Biochemist: Which surface of the target, a PRC-barrel domain containing protein, does this minibinder cover?

The target sequence is: MTQQRDDSQDLLEKLGDTNLMLSDPGEDIRGRKVVDANGQDIGHVSALFIDKSERKIRFLQVGAGGFLGIGEREFFVPIEDVSSTSHSEVHISHNRDQVIAAPHFDPKLTTKYDRNFFYPYYGYYGITPYWGGGMY

The starting binder is: SEEIRNIQRQLKYASEDYQRAKRAREQLSPEEIEERARARREAGRGSKIDVEMDGSPELLREIADIMDELREELRRAIEEERRRQ

Predicted structure:
């Protein structure tokens, strides 16, 4: 059996892997510094994970540490945690220690970024999953 | 420095989008380009992901202007780091 069509509706994809773009390219936050609720530097936006079916950003991938792309740690932050953006920075509502303590994942072992993958992050951040908001 | 690396990352993403827009301009008919450009204008300002990459002169100019700003910002950041030495 080939892959099911319903699985494609369950996946988030990196913006750069799609044919989509932001309507205003000046609003693209990829590469901007991520700062916590106290102004502390967490890292940078390394990817935007999008819901292609509704054309919405759902998660930021935040990259921290490493040297020349080696040893970088990756963390997921839901878009709802973004409190503001500026030309150079993305501000989130949680602090650095809270982001680092979010559910762990191993990028080498992660093959699908589906709803089951992201569900624990919504629980951790106290946010209703986007697929649950329409279920009443 | 991390500031310089972040500006370089932003420039990389803008450059990739510029090349995608150029490729769209080469591959789409003028009518398809205008249709996508109209959809982008109607979407308005914001962080919405709601249009396919178009190849319009307006989009190419917008991205090029962002890249020029980032290059100037990079130059200033490098000069500031040199001055601290």
């Amino acid at each position: 059996m080939t892959q099911q069509r319903d699985d494609s509706q369950d996946l988030l994809e990196k913006l750069g892997d799609t044919n989509l773009m932001l309507s205003d390219p000046g609003e693209d936050i990829r590469g901007r510094k991520v700062v916590d609720a106290n102004g502390q530097d967490i890292g940078h936006v390394s990817a935007l994970f999008i819901d292609k079916s509704e054309r919405k950003i759902r998660f930021l991938q935040v990259g921290a540490g490493g040297f020349l792309g080696i040893g970088e740690r990756e963390f997921f932050v839901p878009i709802e945690d973004v409190s503001s953006t500026s030309h150079s920075e993305v501000h989130i509502s949680h602090n650095r220690d809270q982001v680092i303590a979010a559910p762990h994942f191993d990028p080498k072992l992660t093959t699908k970024y589906d709803r089951n993958f992201f569900y624990p992050y919504y629980g951790y951040y106290g946010i209703t999953p986007y697929w649950g908001g329409g279920m009443y | 420095s991390e500031e310089i690396r972040n500006i370089q990352r932003q420039l990389k993403y803008a450059s990739e989008d510029y090349q995608r827009a150029k490729r769209a301009r080469e591959q789409l008919s003028p009518e398809e380009i205008e249709e996508r450009a109209r959809a982008r204008r109607e979407a308005g300002r914001g962080s919405k992901i709601d249009v396919e990459m178009d190849g319009s002169p307006e989009l190419l100019r917008e991205i090029a202007d962002i890249m020029d700003e980032l290059r100037e910002e990079l130059r200033r950041a490098i000069e500031e780091e040199r001055r601290r030495q």

Structural biologist: Mostly the loops and short strands from target T18 to R32, along with H44, S46 and I57. The binder's first helix lies across target R30 and G31, its strand pairs with target M21, and its third helix rests on target P25. All the structures and binding changes we discuss are computed, with no measurement to confirm them.

Biochemist: What does V51I, in the binder's strand, do in the first round?

Structural biologist: Predicted binding is essentially unchanged, so the starting design remains the current lead. The side chain shifts from target M21 to S23, while the backbone hydrogen bond with M21 persists. Both residues are beta-branched, which probably suits the strand.

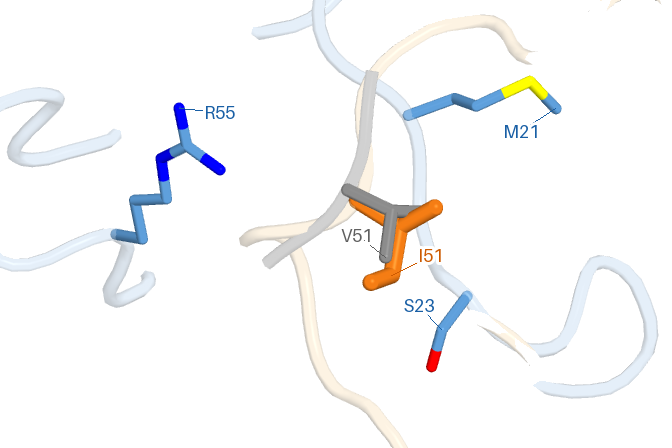
V51I near target M21, S23 and R55, with the old side chain gray, the new one orange and target residues blue. Throughout, dashed lines are the polar contacts of just the one model drawn; the discussion ignores those that don't recur across predictions.

Biochemist: And R9D+D17S, in the first helix?

Structural biologist: That reduces predicted binding, and the pair is dropped. Binder R9 hydrogen-bonds to target H44, and binder D17 forms a salt bridge with target R30, although it also sits near the like-charged D28. The replacements hardly reach those partners, so either loss could be responsible.

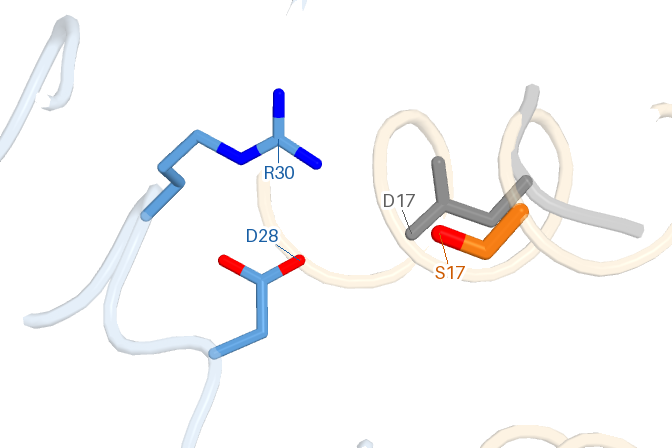
D17S beside target D28 and R30.

Biochemist: What about G46N, in the loop before the strand?

Structural biologist: It leaves predicted binding about the same and is not kept. Neither glycine nor asparagine makes a lasting contact with the target here.

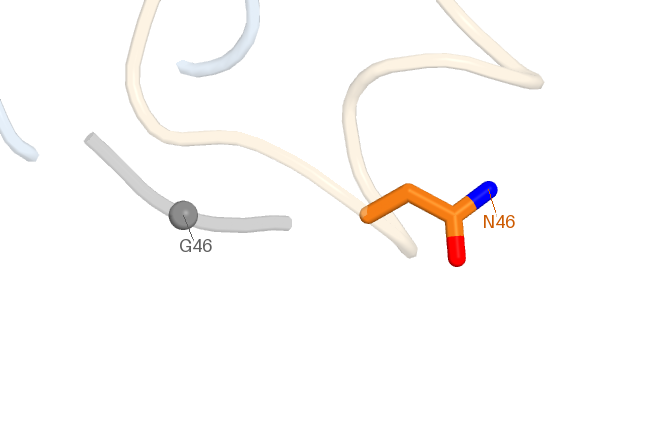
G46N, with the old binder laid onto the new pose and no target residue close enough to draw.

Biochemist: How does E62D fare in the third helix?

Structural biologist: Predicted binding is again unchanged, and the current lead stands. Binder E62 lies near target D24, another negative charge. The shorter aspartate withdraws from the target without evident benefit, suggesting that this repulsion costs little.

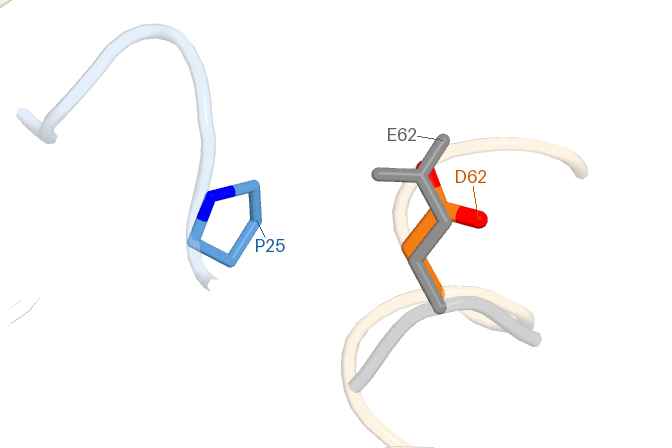
E62D near target P25.

Biochemist: What happens with Y13F+I66V, in the first and third helices?

Structural biologist: Predicted binding is improved, and this becomes the current lead. Phenylalanine keeps the ring against target R30 and G31 but gives up tyrosine's hydrogen bond to the backbone of target S46. Valine, like isoleucine, rests on target P25, and binder D17 gains contact with target M21. These contacts don't clearly explain the gain, and neither substitution can be credited alone.

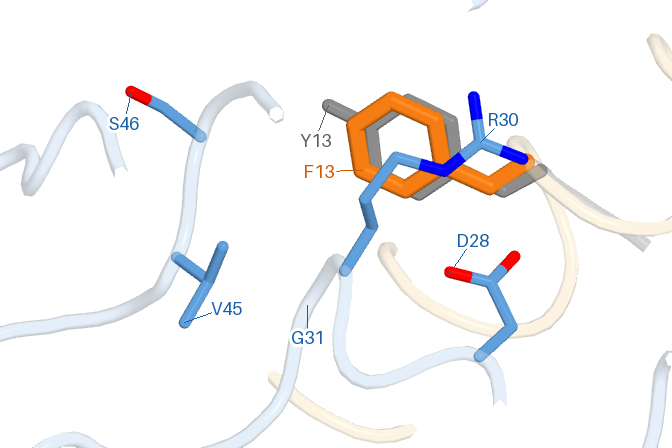
Y13F among target R30, G31 and S46.

Biochemist: On that background, what does Q10R do in the first helix?

Structural biologist: There is no real change in predicted binding, so glutamine stays. Arginine retains the contacts with target G31 and R32, reaches H87 and S88, and hydrogen-bonds to the H87 backbone. Perhaps the cost of ordering a long, flexible side chain offsets those additions.

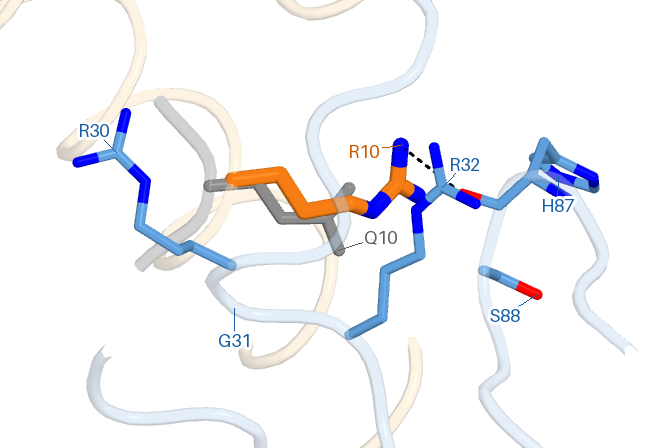
Q10R with target G31, R32, H87 and S88.

Biochemist: And R5L+F13D, in the same helix?

Structural biologist: Predicted binding is greatly reduced, and neither is kept. Binder R5 has no stable partner, and leucine only grazes target L68. Aspartate at 13 touches target R30 but loses G31, while binder Q10 loses target R32. Removing the ring is the likelier cause, even with an opposite charge now next to R30, but this round cannot separate the two.

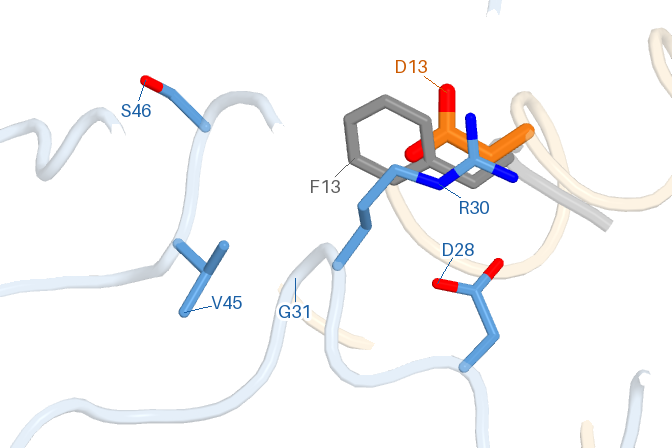
F13D beside target D28, R30 and G31.

Biochemist: How about R5M+F13N at those positions?

Structural biologist: This pair reduces predicted binding and is set aside. Asparagine also keeps target R30 and loses G31. Methionine settles against the hydrophobic target residues F67 and L68, and binder Q10 gains a hydrogen bond to the target G31 backbone. Those additions may soften the loss.

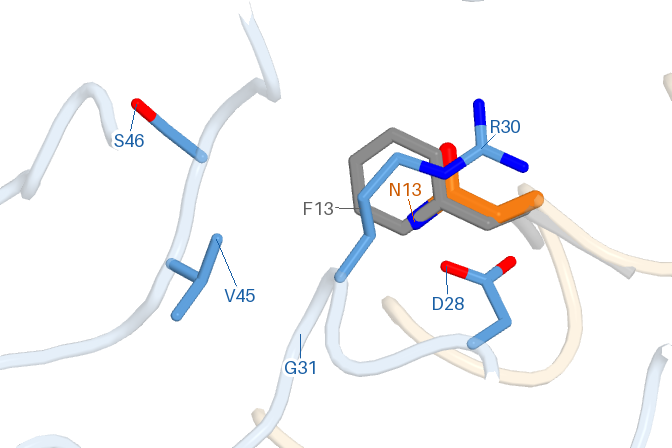
F13N near target R30, G31 and S46.

Biochemist: What does M53S do, just past the strand?

Structural biologist: Predicted binding holds level, and methionine stays. Serine gives up side-chain contact with target N19 and M21 but preserves the backbone hydrogen bond with N19. The main chain may matter more here than the side chain.

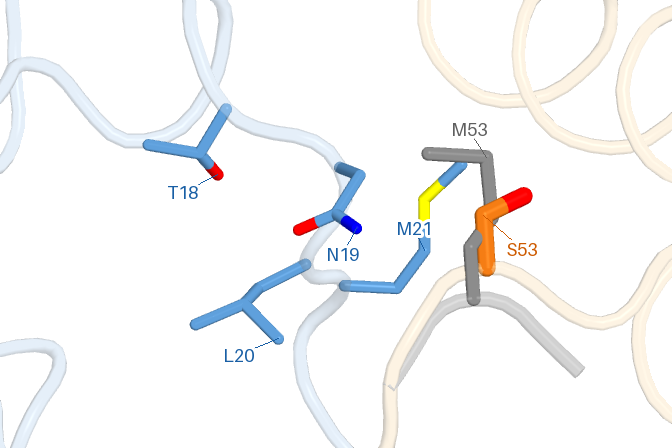
M53S alongside target N19, L20 and M21.

Biochemist: And F13Q by itself?

Structural biologist: It sharply reduces predicted binding, so phenylalanine stays. Glutamine reaches target R30 but not G31, and binder D17, R20 and A21 all lose contact with target M21. This time position 13 is isolated. Glycine has no side chain, so a flat ring can lie close against its backbone, a fit that a flexible amide probably cannot reproduce.

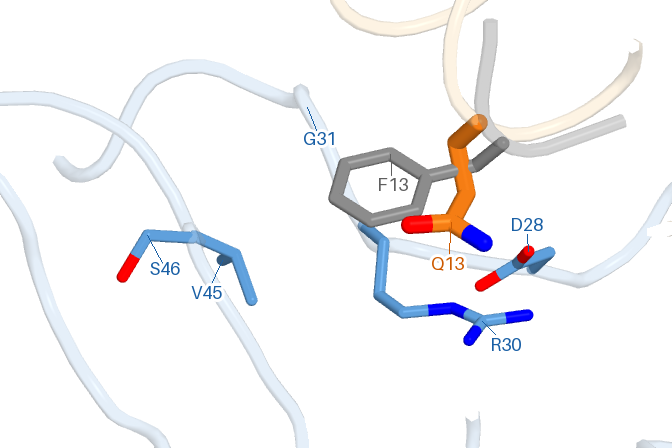
F13Q with target R30, G31 and V45.

Biochemist: What comes of K48L, in the loop leading into the strand?

Structural biologist: Predicted binding is improved, and K48L joins Y13F+I66V in the current lead. Lysine's contacts are hydrogen bonds from its backbone to target S23. Leucine instead nestles against target L22, E27 and I57, while S23 gains contact with binder R40 and a hydrogen bond from the binder G44 backbone. Covering the hydrophobic L22 and I57 with a nonpolar side chain plausibly explains the gain.

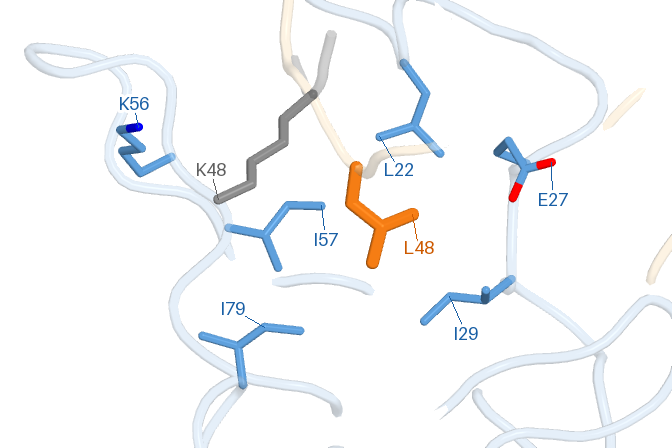
K48L among target L22, E27, I29 and I57.

Biochemist: How does G46K+E52D, in that loop and the strand, compare?

Structural biologist: Predicted binding is reduced, so the current lead holds. Lysine meets target D24, which glycine only brushes, but binder R45 loses its close fit there, and binder R40 and G44 lose contacts with target S23. Aspartate keeps the salt bridge to target R55 and pairs with the target M21 backbone, yet lacks glutamate's packing against L20 and R55. A disturbed loop, a shorter acid or both could account for it.

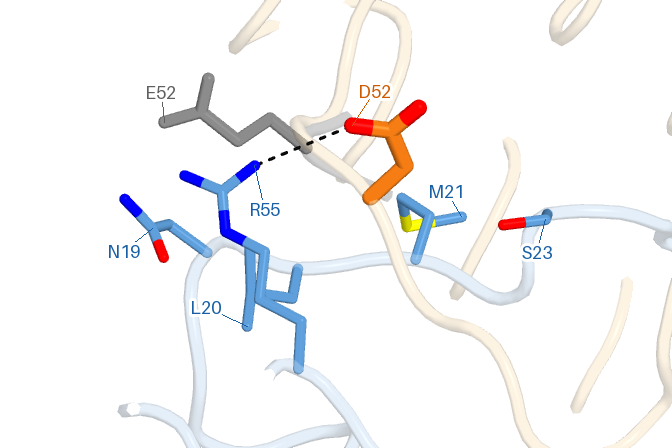
E52D near target L20, M21 and R55.

Biochemist: What about F13N+L59I, in the first and third helices?

Structural biologist: The reduction in predicted binding is large, and both are discarded. Isoleucine keeps target M21 and adds P25, but asparagine again loses target G31, and binder Q10 slips off target R32. Given the F13Q result, I suspect the missing ring, though L59I may contribute.

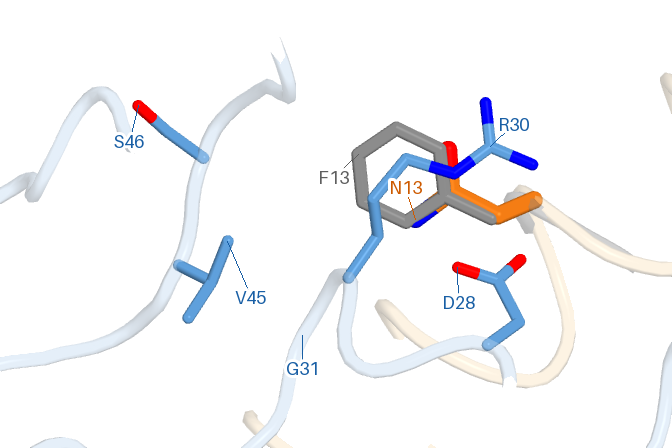
F13N beside target D28, R30 and G31.

Biochemist: What does F13L do?

Structural biologist: Predicted binding is strongly reduced, and the current lead keeps its phenylalanine. Leucine touches target R30 without covering G31, and binder Q10 again loses target R32. Hydrophobicity alone therefore seems insufficient, and the ring's breadth and flatness probably matter.

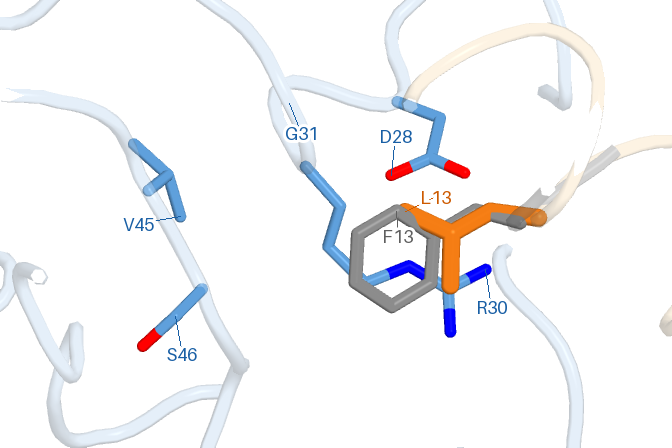
F13L among target R30, G31 and S46.

Biochemist: And R45P, in the loop after the second helix?

Structural biologist: Proline reduces predicted binding and is not adopted. Arginine lies against target D24 and forms a salt bridge with it, whereas proline scarcely reaches it. Binder I49 also loses its backbone hydrogen bond with target S23, so the cost may reflect both the missing charge and a constrained loop.

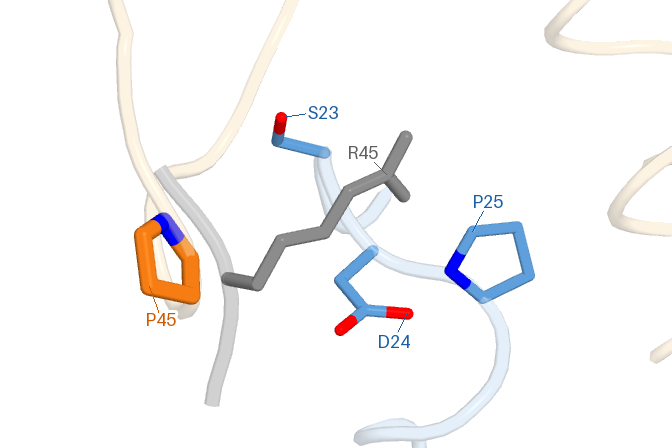
R45P next to target S23, D24 and P25.

Biochemist: How does M53V fare, at the end of the strand?

Structural biologist: Predicted binding is effectively unchanged, so methionine remains. Valine keeps the backbone hydrogen bond with target N19 and the contact with M21, and adds L20. As with serine, the position appears tolerant.

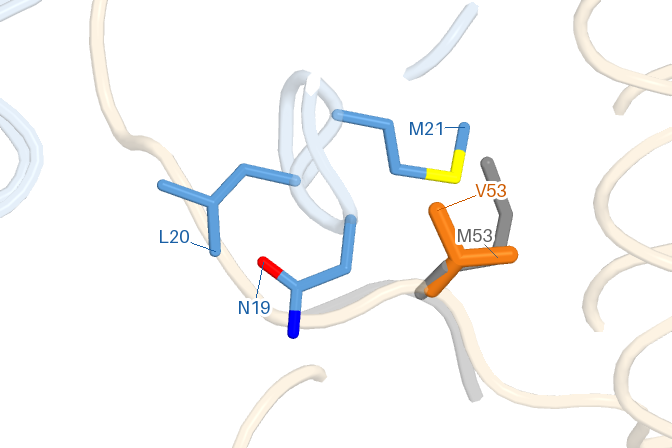
M53V alongside target N19, L20 and M21.

Biochemist: What happens with Q10A+R20M, in the first helix?

Structural biologist: Predicted binding stays about the same, and the pair is not carried forward. Alanine keeps target R32 but loses G31. Methionine gives up arginine's hydrogen bonds to the backbone of target T18 and L20, but also removes a positive charge near target R30. Binder E73 gains a salt bridge with target R32, so gains and losses may cancel.

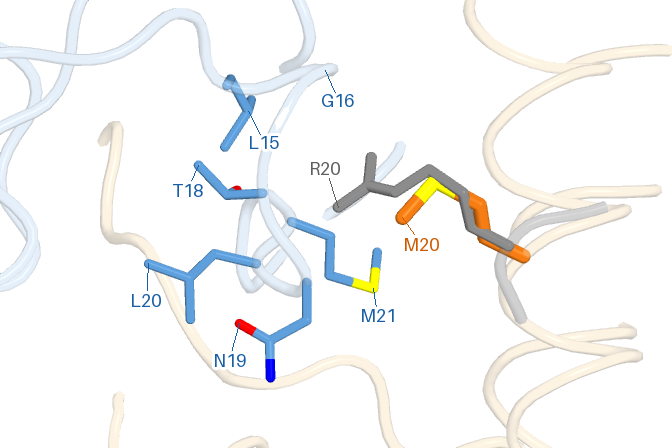
R20M near target T18, N19 and L20.

Biochemist: Which design ranks best overall?

Structural biologist: The one carrying Y13F+K48L+I66V. Its predicted binding is greatly improved over the start, and its interface is modelled with confidence.

Its sequence is: SEEIRNIQRQLKFASEDYQRAKRAREQLSPEEIEERARARREAGRGSLIDVEMDGSPELLREIADVMDELREELRRAIEEERRRQ

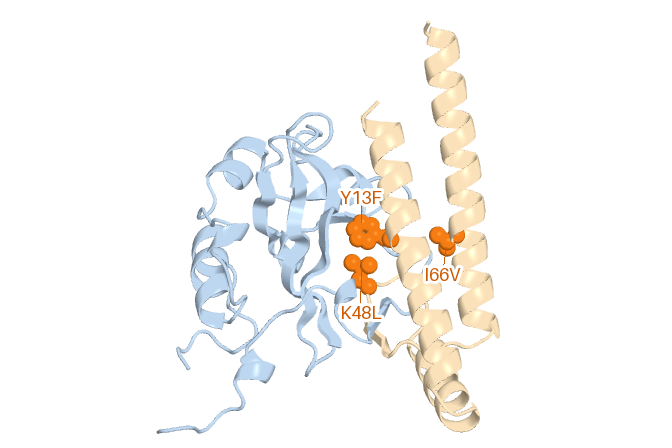
The whole final complex, with the target pale blue, the binder pale orange and the side chains that differ from the start as orange spheres.

Biochemist: So what does this target want from a binder?

Structural biologist: The predictions favor an aromatic ring at binder position 13, lying over target R30 and G31, and a hydrophobic side chain such as leucine at 48, against target L22 and I57. Phenylalanine at 13 is favored together with valine at 66, which rests on target P25. The best model also pairs the backbone of binder residues 49, 51 and 53 with target S23, M21 and N19.

Around that core, the predictions favor keeping binder R45 opposite target D24. They support binder R9, D17 and E52, facing target H44, R30 and R55 respectively, less firmly, because those change only in paired substitutions. Binder positions 10, 20, 51, 53 and 62 tolerate the replacements tried, and extra contacts there bring no predicted gain. They argue against proline at 45 and, most strongly, against trading the ring at 13 for an acid, an amide or leucine.